Mutations in a nanobody directed at yeast Bem1

Target, Bem1 protein from Saccharomyces cerevisiae: GAMGSSTSGLKTTKIKFYYKDDIFALMLKGDTTYKELRSKIAPRIDTDNFKLQTKLFDGSGEEIKTDSQVSNIIQAKLKISVHDI

Starting nanobody (numbered sequentially along the chain): QVQLQESGGGLVQAGGSLRLSCAASGSSISNAIMGWYRQAPGKEREFVAAILTKNIAIYADSVKGRFTISRDNAKNTVYLQMNSLKPEDTAVYYCAVKLSAESDRVYWGQGTQVTVSS

The predicted pose of the binder on its target:
Amino acid sequence: GAMGSSTSGLKTTKIKFYYKDDIFALMLKGDTTYKELRSKIAPRIDTDNFKLQTKLFDGSGEEIKTDSQVSNIIQAKLKISVHDI
Amino acid sequence: QVQLQESGGGLVQAGGSLRLSCAASGSSISNAIMGWYRQAPGKEREFVAAILTKNIAIYADSVKGRFTISRDNAKNTVYLQMNSLKPEDTAVYYCAVKLSAESDRVYWGQGTQVTVSS
């Protein structure tokens, strides 16, 4: 059988997501990809049809579309707003 | 309390450049998120650029490659270098700051007018 040990050396960061009136959080590793992020969000909001933006100041920020953007967001601990399409 | 003072706006011909400054007082910005939004007449305020902790910069798609945000922690000031300006960039530009990414409190400047003529 396979050894059951997991590598615990990667840090996770708590990132808050704002969807409509709801707030939820995910613990994300620094190397989380855009595709992985979407796959974690979809079950929480019960749809695959959404876009992501950084939640900055009083308004929307940068739309999130790439692995590099996800990495920057996690590193900076930014909040994310989720919007139905 | 944080006070923000924008400067550097004005009239410029298309293709020209301007540098906006936003000086903060009342608190250090070294761990802050700072940014720029703009509002043209009859339009909603829209995101332009932000500089995050560790000096990671993010930009609206419409300004990528033309605008550069930077920060000087010693002067407690954020800058927006605007190159290759277009008439569509005409707006009042507002500086904003959050003292940490987790904070809900946002401090805004009074705005500075940028007008790009053809």

All structures and binding outcomes described here are predicted by computation, and none has been measured in an experiment.

1. The first mutant combines G35N in CDR1, A50Y and I56V in CDR2, and K98H in CDR3. It is predicted to diminish binding greatly relative to the starting design. Before the change, binder G35 and A50 lie at the edge of target F57, with A50 also near target L56. Binder K98 rests against F57, and binder I56 against the target helix at N72 and Q75. The mutant cannot be placed reliably on the target. Larger side chains at 35 and 50 may crowd F57, but no single mutation can be blamed.

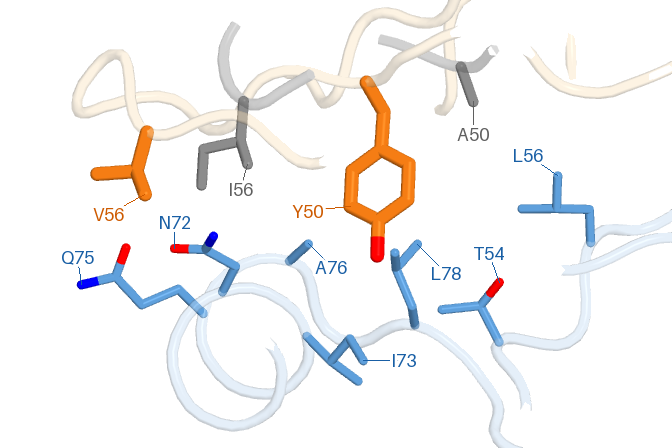
Binder mutations A50Y and I56V, with old side chains in gray, new ones in orange, and target residues including L56, N72, Q75 and L78 in blue. Here and below, any dashes link polar atoms that lie close in one sampled model; only those that persist from model to model count as bonds in the text.

2. Introducing I56N in CDR2 with K98V and V106L in CDR3 is predicted to be strongly deleterious to the starting design. Binder K98 and V106 both originally contact the ring of target F57, so two neighbors of that ring change shape while binder position 56 turns polar. Removing K98 also removes a positive charge close to target K79, but any relief is evidently outweighed. No dependable model of the complex emerges to show which change matters most.

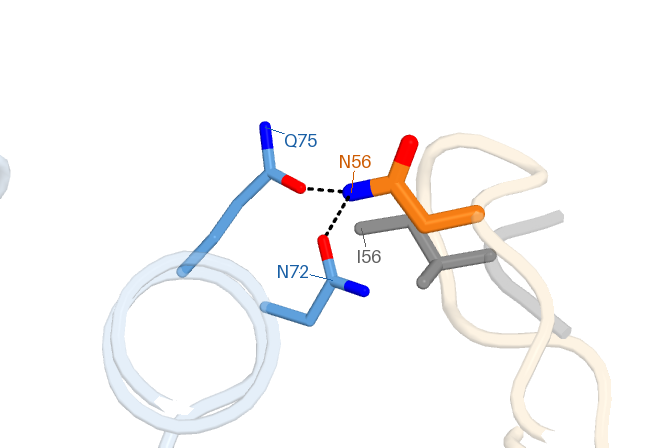
Binder mutation I56N beside target N72 and Q75.

3. The mutations I56M and Y59L in CDR2, together with A101T and S103N in CDR3, are expected to hurt. Of the original residues, only I56 makes substantial contact, with target N72 and Q75. Binder Y59 grazes target E62, while A101 and S103 skirt the target loop around K79. Replacing a branched isoleucine with a flexible methionine could loosen the fit against the helix, although the mutant's placement is too uncertain to confirm this. The starting design is retained.

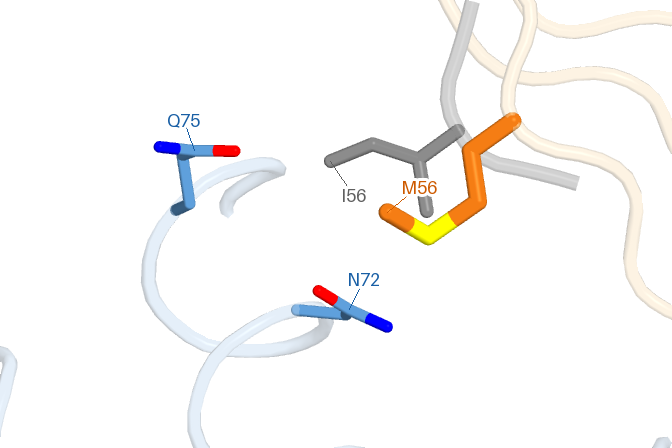
Binder mutation I56M with target N72 and Q75.

4. On its own, the CDR2 mutation K54Y is predicted to be neutral. The lysine lies against Q75 of the target helix, and the tyrosine does the same. The aromatic ring finds no additional partner, which may explain why its broader surface brings no advantage here. The mutation is not kept.

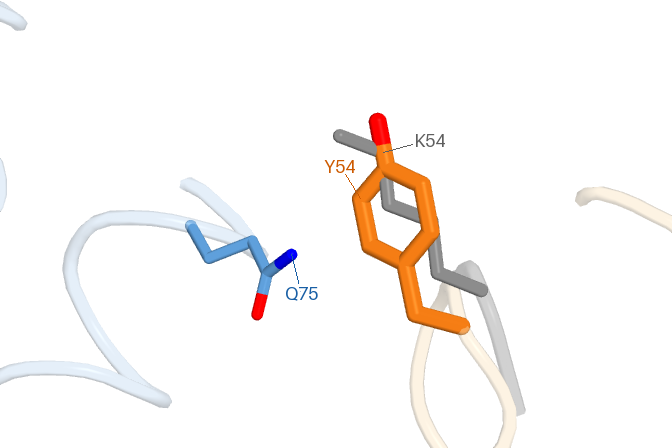
Binder mutation K54Y next to target Q75.

5. A96S, at the base of CDR3, is predicted to destabilize the complex. The methyl group of binder A96 touches target F57 in the starting design, whereas the serine mutant has no well-defined binding position. Because this is a lone mutation, the loss can be assigned to it. A likely reason is that the added hydroxyl sits poorly in a tight, nonpolar space beside the phenyl ring, where it would shed water without gaining a good hydrogen bond.

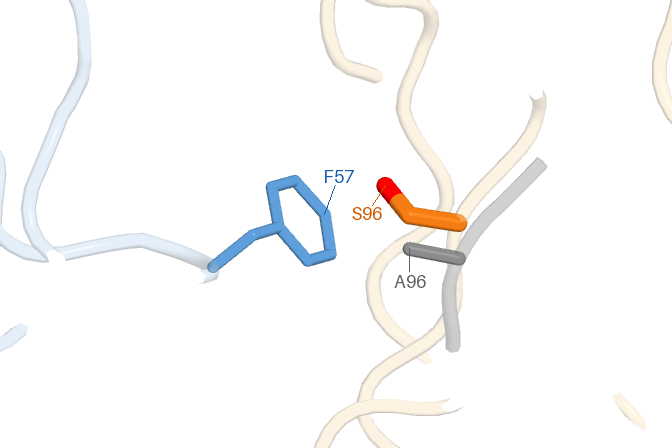
Binder mutation A96S next to target F57.

6. This mutant carries M34A in CDR1 with L52A and Y59M in CDR2, and it is predicted to boost binding over the starting design. Binder positions 34 and 59 keep only marginal contact with target F57 and E62, respectively. At 52, a leucine pressed against target A76 and L78 becomes an alanine that scarcely reaches them, and binder I56 gains contact with A76. There are apparent costs: binder Y37 loses its hydrogen bond to the backbone of target L56, binder K54 and W108 ease away from target Q75 and F57, and binder D61 approaches the like charge of target E62. The smaller residue at 52 may let CDR2 settle better against the helix, although the contacts alone do not explain the gain. With all three mutations, this becomes the best design so far.

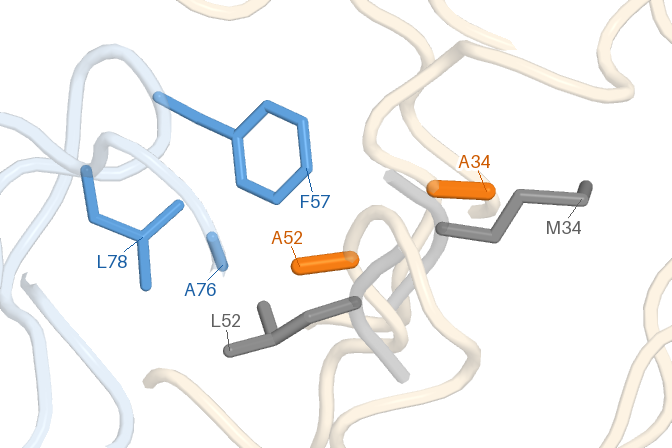
Binder mutations L52A and M34A with target F57, A76 and L78.

7. Adding I33A in CDR1 and A50V and I58Q in CDR2 to mutant 6 is predicted to be very harmful. In mutant 6, binder I33 contacts target F57 and L78, binder I58 spans target L56, E62 and L78, and binder A50 sits just beside L56 and F57. The mutant yields no trustworthy arrangement of the two proteins. Plausibly, it strips nonpolar cover from this hydrophobic patch at 33 and 58 while forcing a branched side chain into limited space at 50.

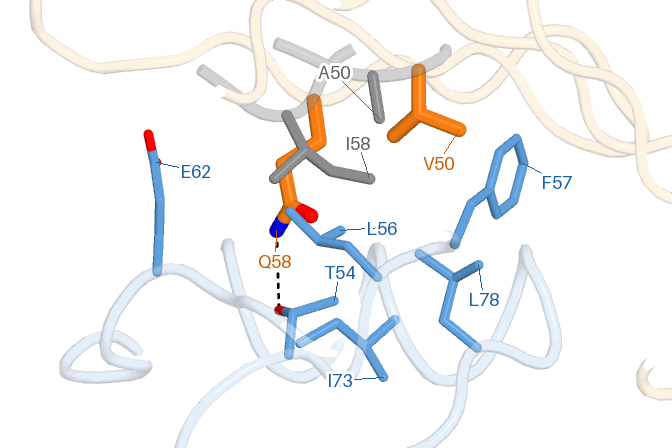
Binder mutations I58Q and A50V among target residues including L56, F57, E62 and L78.

8. K54Y, now made in mutant 6, is expected to neither help nor hurt. Here the binder's lysine only brushes target Q75, and the tyrosine restores fuller contact with it. Leaning on this polar side chain alone seems to be worth little, and mutant 6 remains the best design so far.

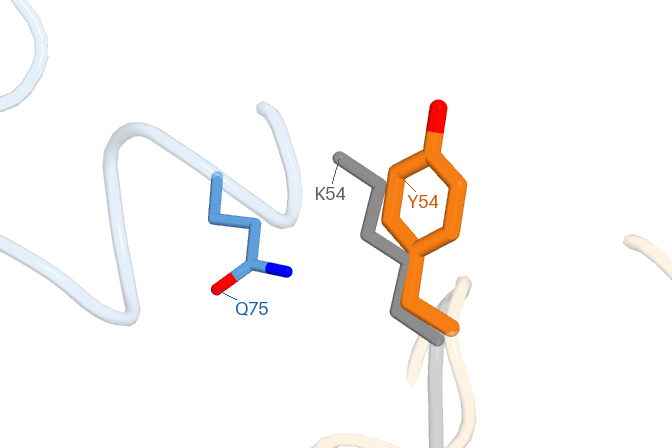
Binder mutation K54Y in mutant 6, shown with target Q75.

9. The reversion A52L is predicted to diminish binding relative to mutant 6. The leucine regains close contact with target A76 and L78, but binder I56 loses its hold on target Q75 and A76. The unfavorable approach of binder D61 to target E62 also disappears, without rescuing the mutant. This comparison isolates position 52 and supports a contribution from L52A in mutant 6. The bulkier residue probably makes its own contacts at its neighbor's expense, and the alanine stays.

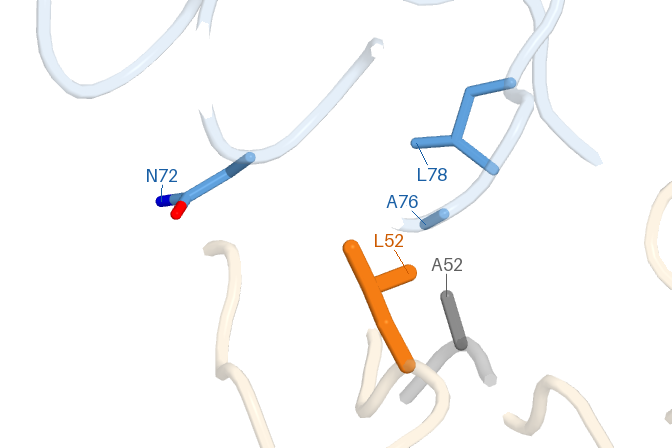
Binder mutation A52L with target N72, A76 and L78.

10. The CDR2 mutation T53V is predicted to be harmless in mutant 6, though without benefit. Valine has nearly the shape of threonine, with a methyl in place of the hydroxyl, and it turns a glancing contact with target A76 into a closer one. The added nonpolar contact is apparently too small to matter, and the mutation is not adopted at this step.

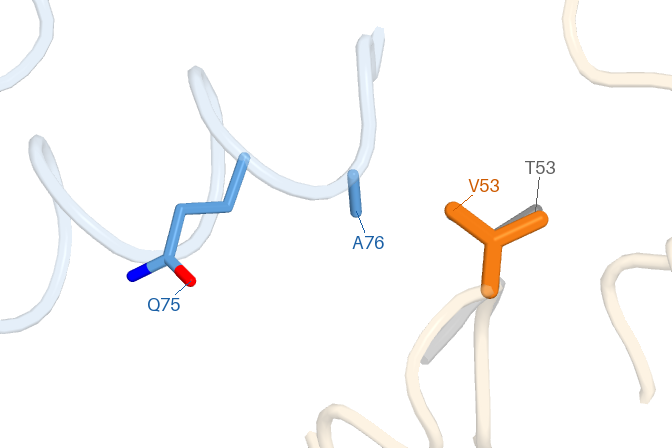
Binder mutation T53V near target Q75 and A76.

11. For V106T in CDR3, the predicted effect is neutral. Binder V106 touches target F57 and D58, and the threonine keeps the contact with F57 alone. A branched side chain of similar size therefore seems sufficient here, even with a hydroxyl, in contrast to the sensitivity of binder position 96. Mutant 6 is still the best design so far.

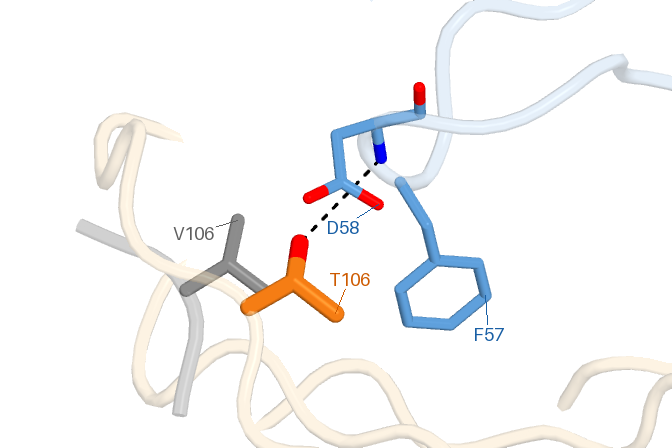
Binder mutation V106T with target F57 and D58.

12. Four CDR2 mutations, T53V, A57K, I58G and M59D, are together predicted to stabilize the complex relative to mutant 6. The nanobody shifts on the target. Binder position 57, previously without a steady partner, forms a backbone-to-backbone hydrogen bond with E62 in a target strand, and binder V53 meets target A76. Binder G58 gives up the isoleucine's close contacts with target L56, E62 and L78, while binder D59 lightly touches target S60. In the framework, Y37 gains a hydrogen bond to target D58 but loses one to the backbone of target S60, along with its contact with target G59. Binder F47 moves from target L56 to F57 and G59. Removing the side chain at binder position 58 may allow the two backbones to approach, but the mutations are not separated, and the backbone bond does not show a need for lysine. All four are carried forward.

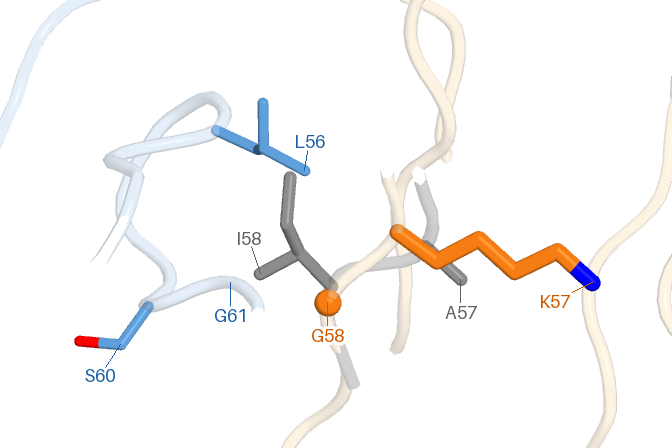
Binder mutations I58G and A57K near target L56, S60 and G61, with the earlier binder superimposed on the new pose.

13. E102D, in CDR3 of mutant 12, is predicted to leave binding essentially unchanged. Binder E102 lies along target K77 and forms a salt bridge with it, whereas the shorter aspartate hardly reaches the lysine. The salt bridge thus appears to contribute little, as is common for charge pairs exposed to water. The glutamate is retained.

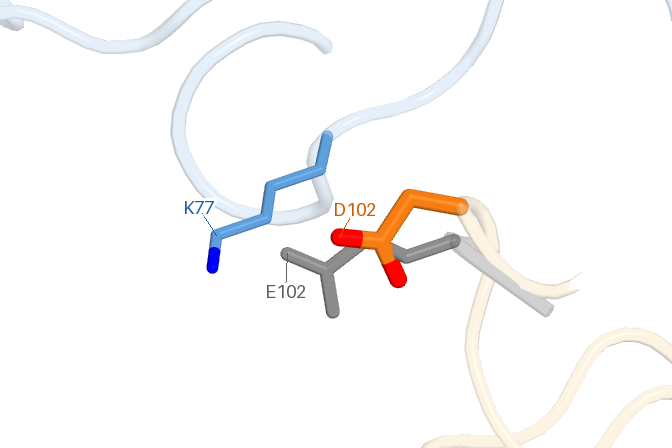
Binder mutation E102D beside target K77.

14. One mutation in each CDR, I33L, I56M and E102N, gives a combination predicted to destabilize the complex severely compared with mutant 12. Binder I56 contacts target T54, N72 and L78, and the methionine exchanges these for target I73. Binder L33 keeps target F57 but trades L78 for target L56. Binder N102 still touches target K77 without the salt bridge, and binder V106 loses F57. Since mutant 13 tolerates loss of that salt bridge, the disturbed packing around L78 and F57 is the likelier cause. None of these mutations is kept.

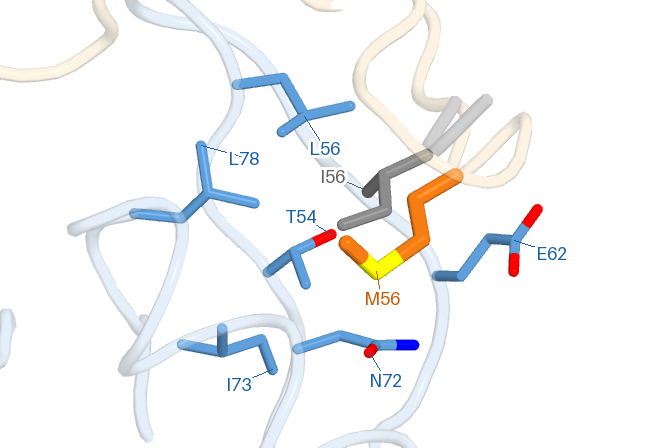
Binder mutation I56M among target residues including T54, N72, I73 and L78.

15. In mutant 12, K54Y is predicted to be beneficial. The binder's lysine in this background touches target N72 and hydrogen-bonds to target Q75. The tyrosine preserves both interactions and also lays its ring against Q75 and A76 of the target helix. In mutants 4 and 8, where the same mutation is predicted to be neutral, the ring reaches only Q75. The shifted nanobody presumably presents it to a broader stretch of helix, which illustrates how the value of a mutation depends on its surroundings. This mutant becomes the best design so far.

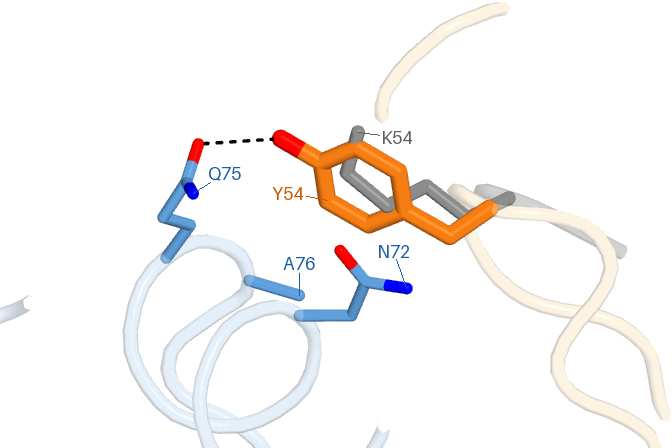
Binder mutation K54Y in mutant 12, shown with target N72, Q75 and A76.

16. A34G in CDR1, Y54M and D59L in CDR2, and E102Q in CDR3 are jointly expected to hurt mutant 15. Binder M54 still lies against target N72 and Q75, but lacks the tyrosine's hydrogen bond and its contact with target A76. Binder Q102 replaces the salt bridge to target K77 with a hydrogen bond to its backbone, and binder positions 34 and 59 stay peripheral. Elsewhere, binder I33 gains target L56, while binder Y37 loses a hydrogen bond to target D58 and binder I56 parts from target T54. Loss of the tyrosine is a reasonable explanation, though a flexible glycine at 34 could also contribute. The set is discarded.

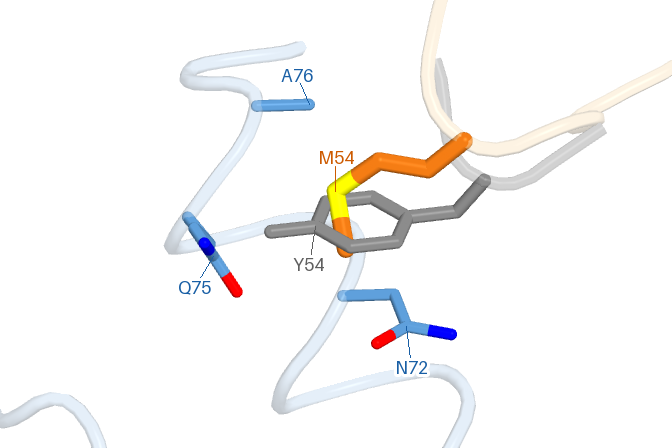
Binder mutation Y54M with target N72, Q75 and A76.

17. Combining I33L, A34S and G35R in CDR1 with A52G in CDR2 is predicted to be highly deleterious relative to mutant 15. Beforehand, binder I33 bridges target F57 and L78, binder A52 rests on L78, and binder A34 and G35 sit at the margin of F57. The mutant's binding geometry cannot be established. An arginine at 35 would put a long, charged side chain where there seems to be little room, recalling G35N in mutant 1, though neither is tested alone. Glycine at 52 also removes the methyl group that meets L78.

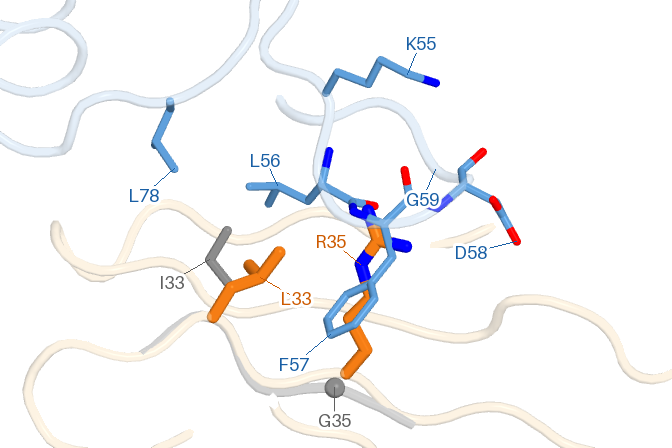
Binder mutations I33L and G35R, with the mutant superimposed on the earlier design's pose, near target residues including L56, F57, D58 and L78.

18. The CDR1 mutation I33V is predicted to be neutral in mutant 15. The shorter valine keeps the contact with target F57 and gives up the one with target L78. This suggests that covering F57 is the more important role of binder position 33, and that a smaller branched side chain can fill it. The isoleucine is retained.

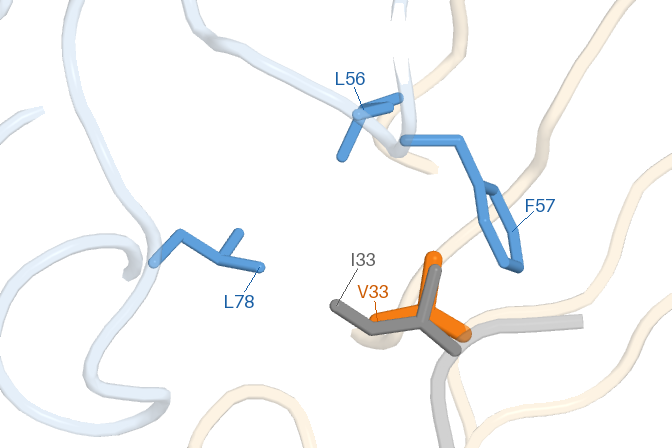
Binder mutation I33V with target L56, F57 and L78.

The best design overall is mutant 15, which carries M34A, L52A, T53V, K54Y, A57K, I58G and Y59D relative to the starting nanobody. It is predicted to bind far better than the start, and its interface is modelled with confidence.

Final sequence: QVQLQESGGGLVQAGGSLRLSCAASGSSISNAIAGWYRQAPGKEREFVAAIAVYNIKGDADSVKGRFTISRDNAKNTVYLQMNSLKPEDTAVYYCAVKLSAESDRVYWGQGTQVTVSS

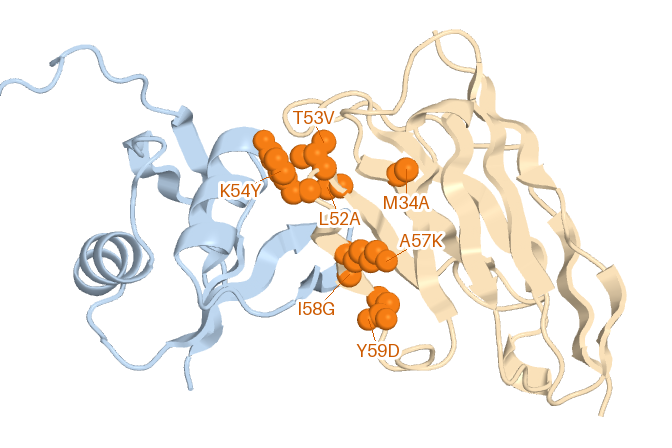
The whole final complex, with the target in pale blue, the binder in pale orange, and side chains that differ from the start as orange spheres.

The predictions favor a binder that encloses target F57 in a largely nonpolar pocket, formed here by binder I33, Y37, F47, A50, A96, K98 and V106, with Y37 also hydrogen-bonding to target D58. Valine at 33 and threonine at 106 are tolerated, but serine at 96 is disfavored. Binder positions 35 and 50 appear best left small, although the evidence comes only from combined mutations.

Against the target helix and L78, the predictions favor alanine over leucine at binder position 52 and support keeping isoleucine at 56, where every replacement, always made with other mutations, fares worse. Tyrosine at 54 is favored once it can reach target N72, Q75 and A76 together. That arrangement follows the joint introduction of binder V53, K57, G58 and D59, which also brings a backbone hydrogen bond to target E62. The salt bridge to target K77 seems dispensable, whereas crowding F57 or thinning the nonpolar cover over the patch it forms with target L56 and L78 is expected to hurt.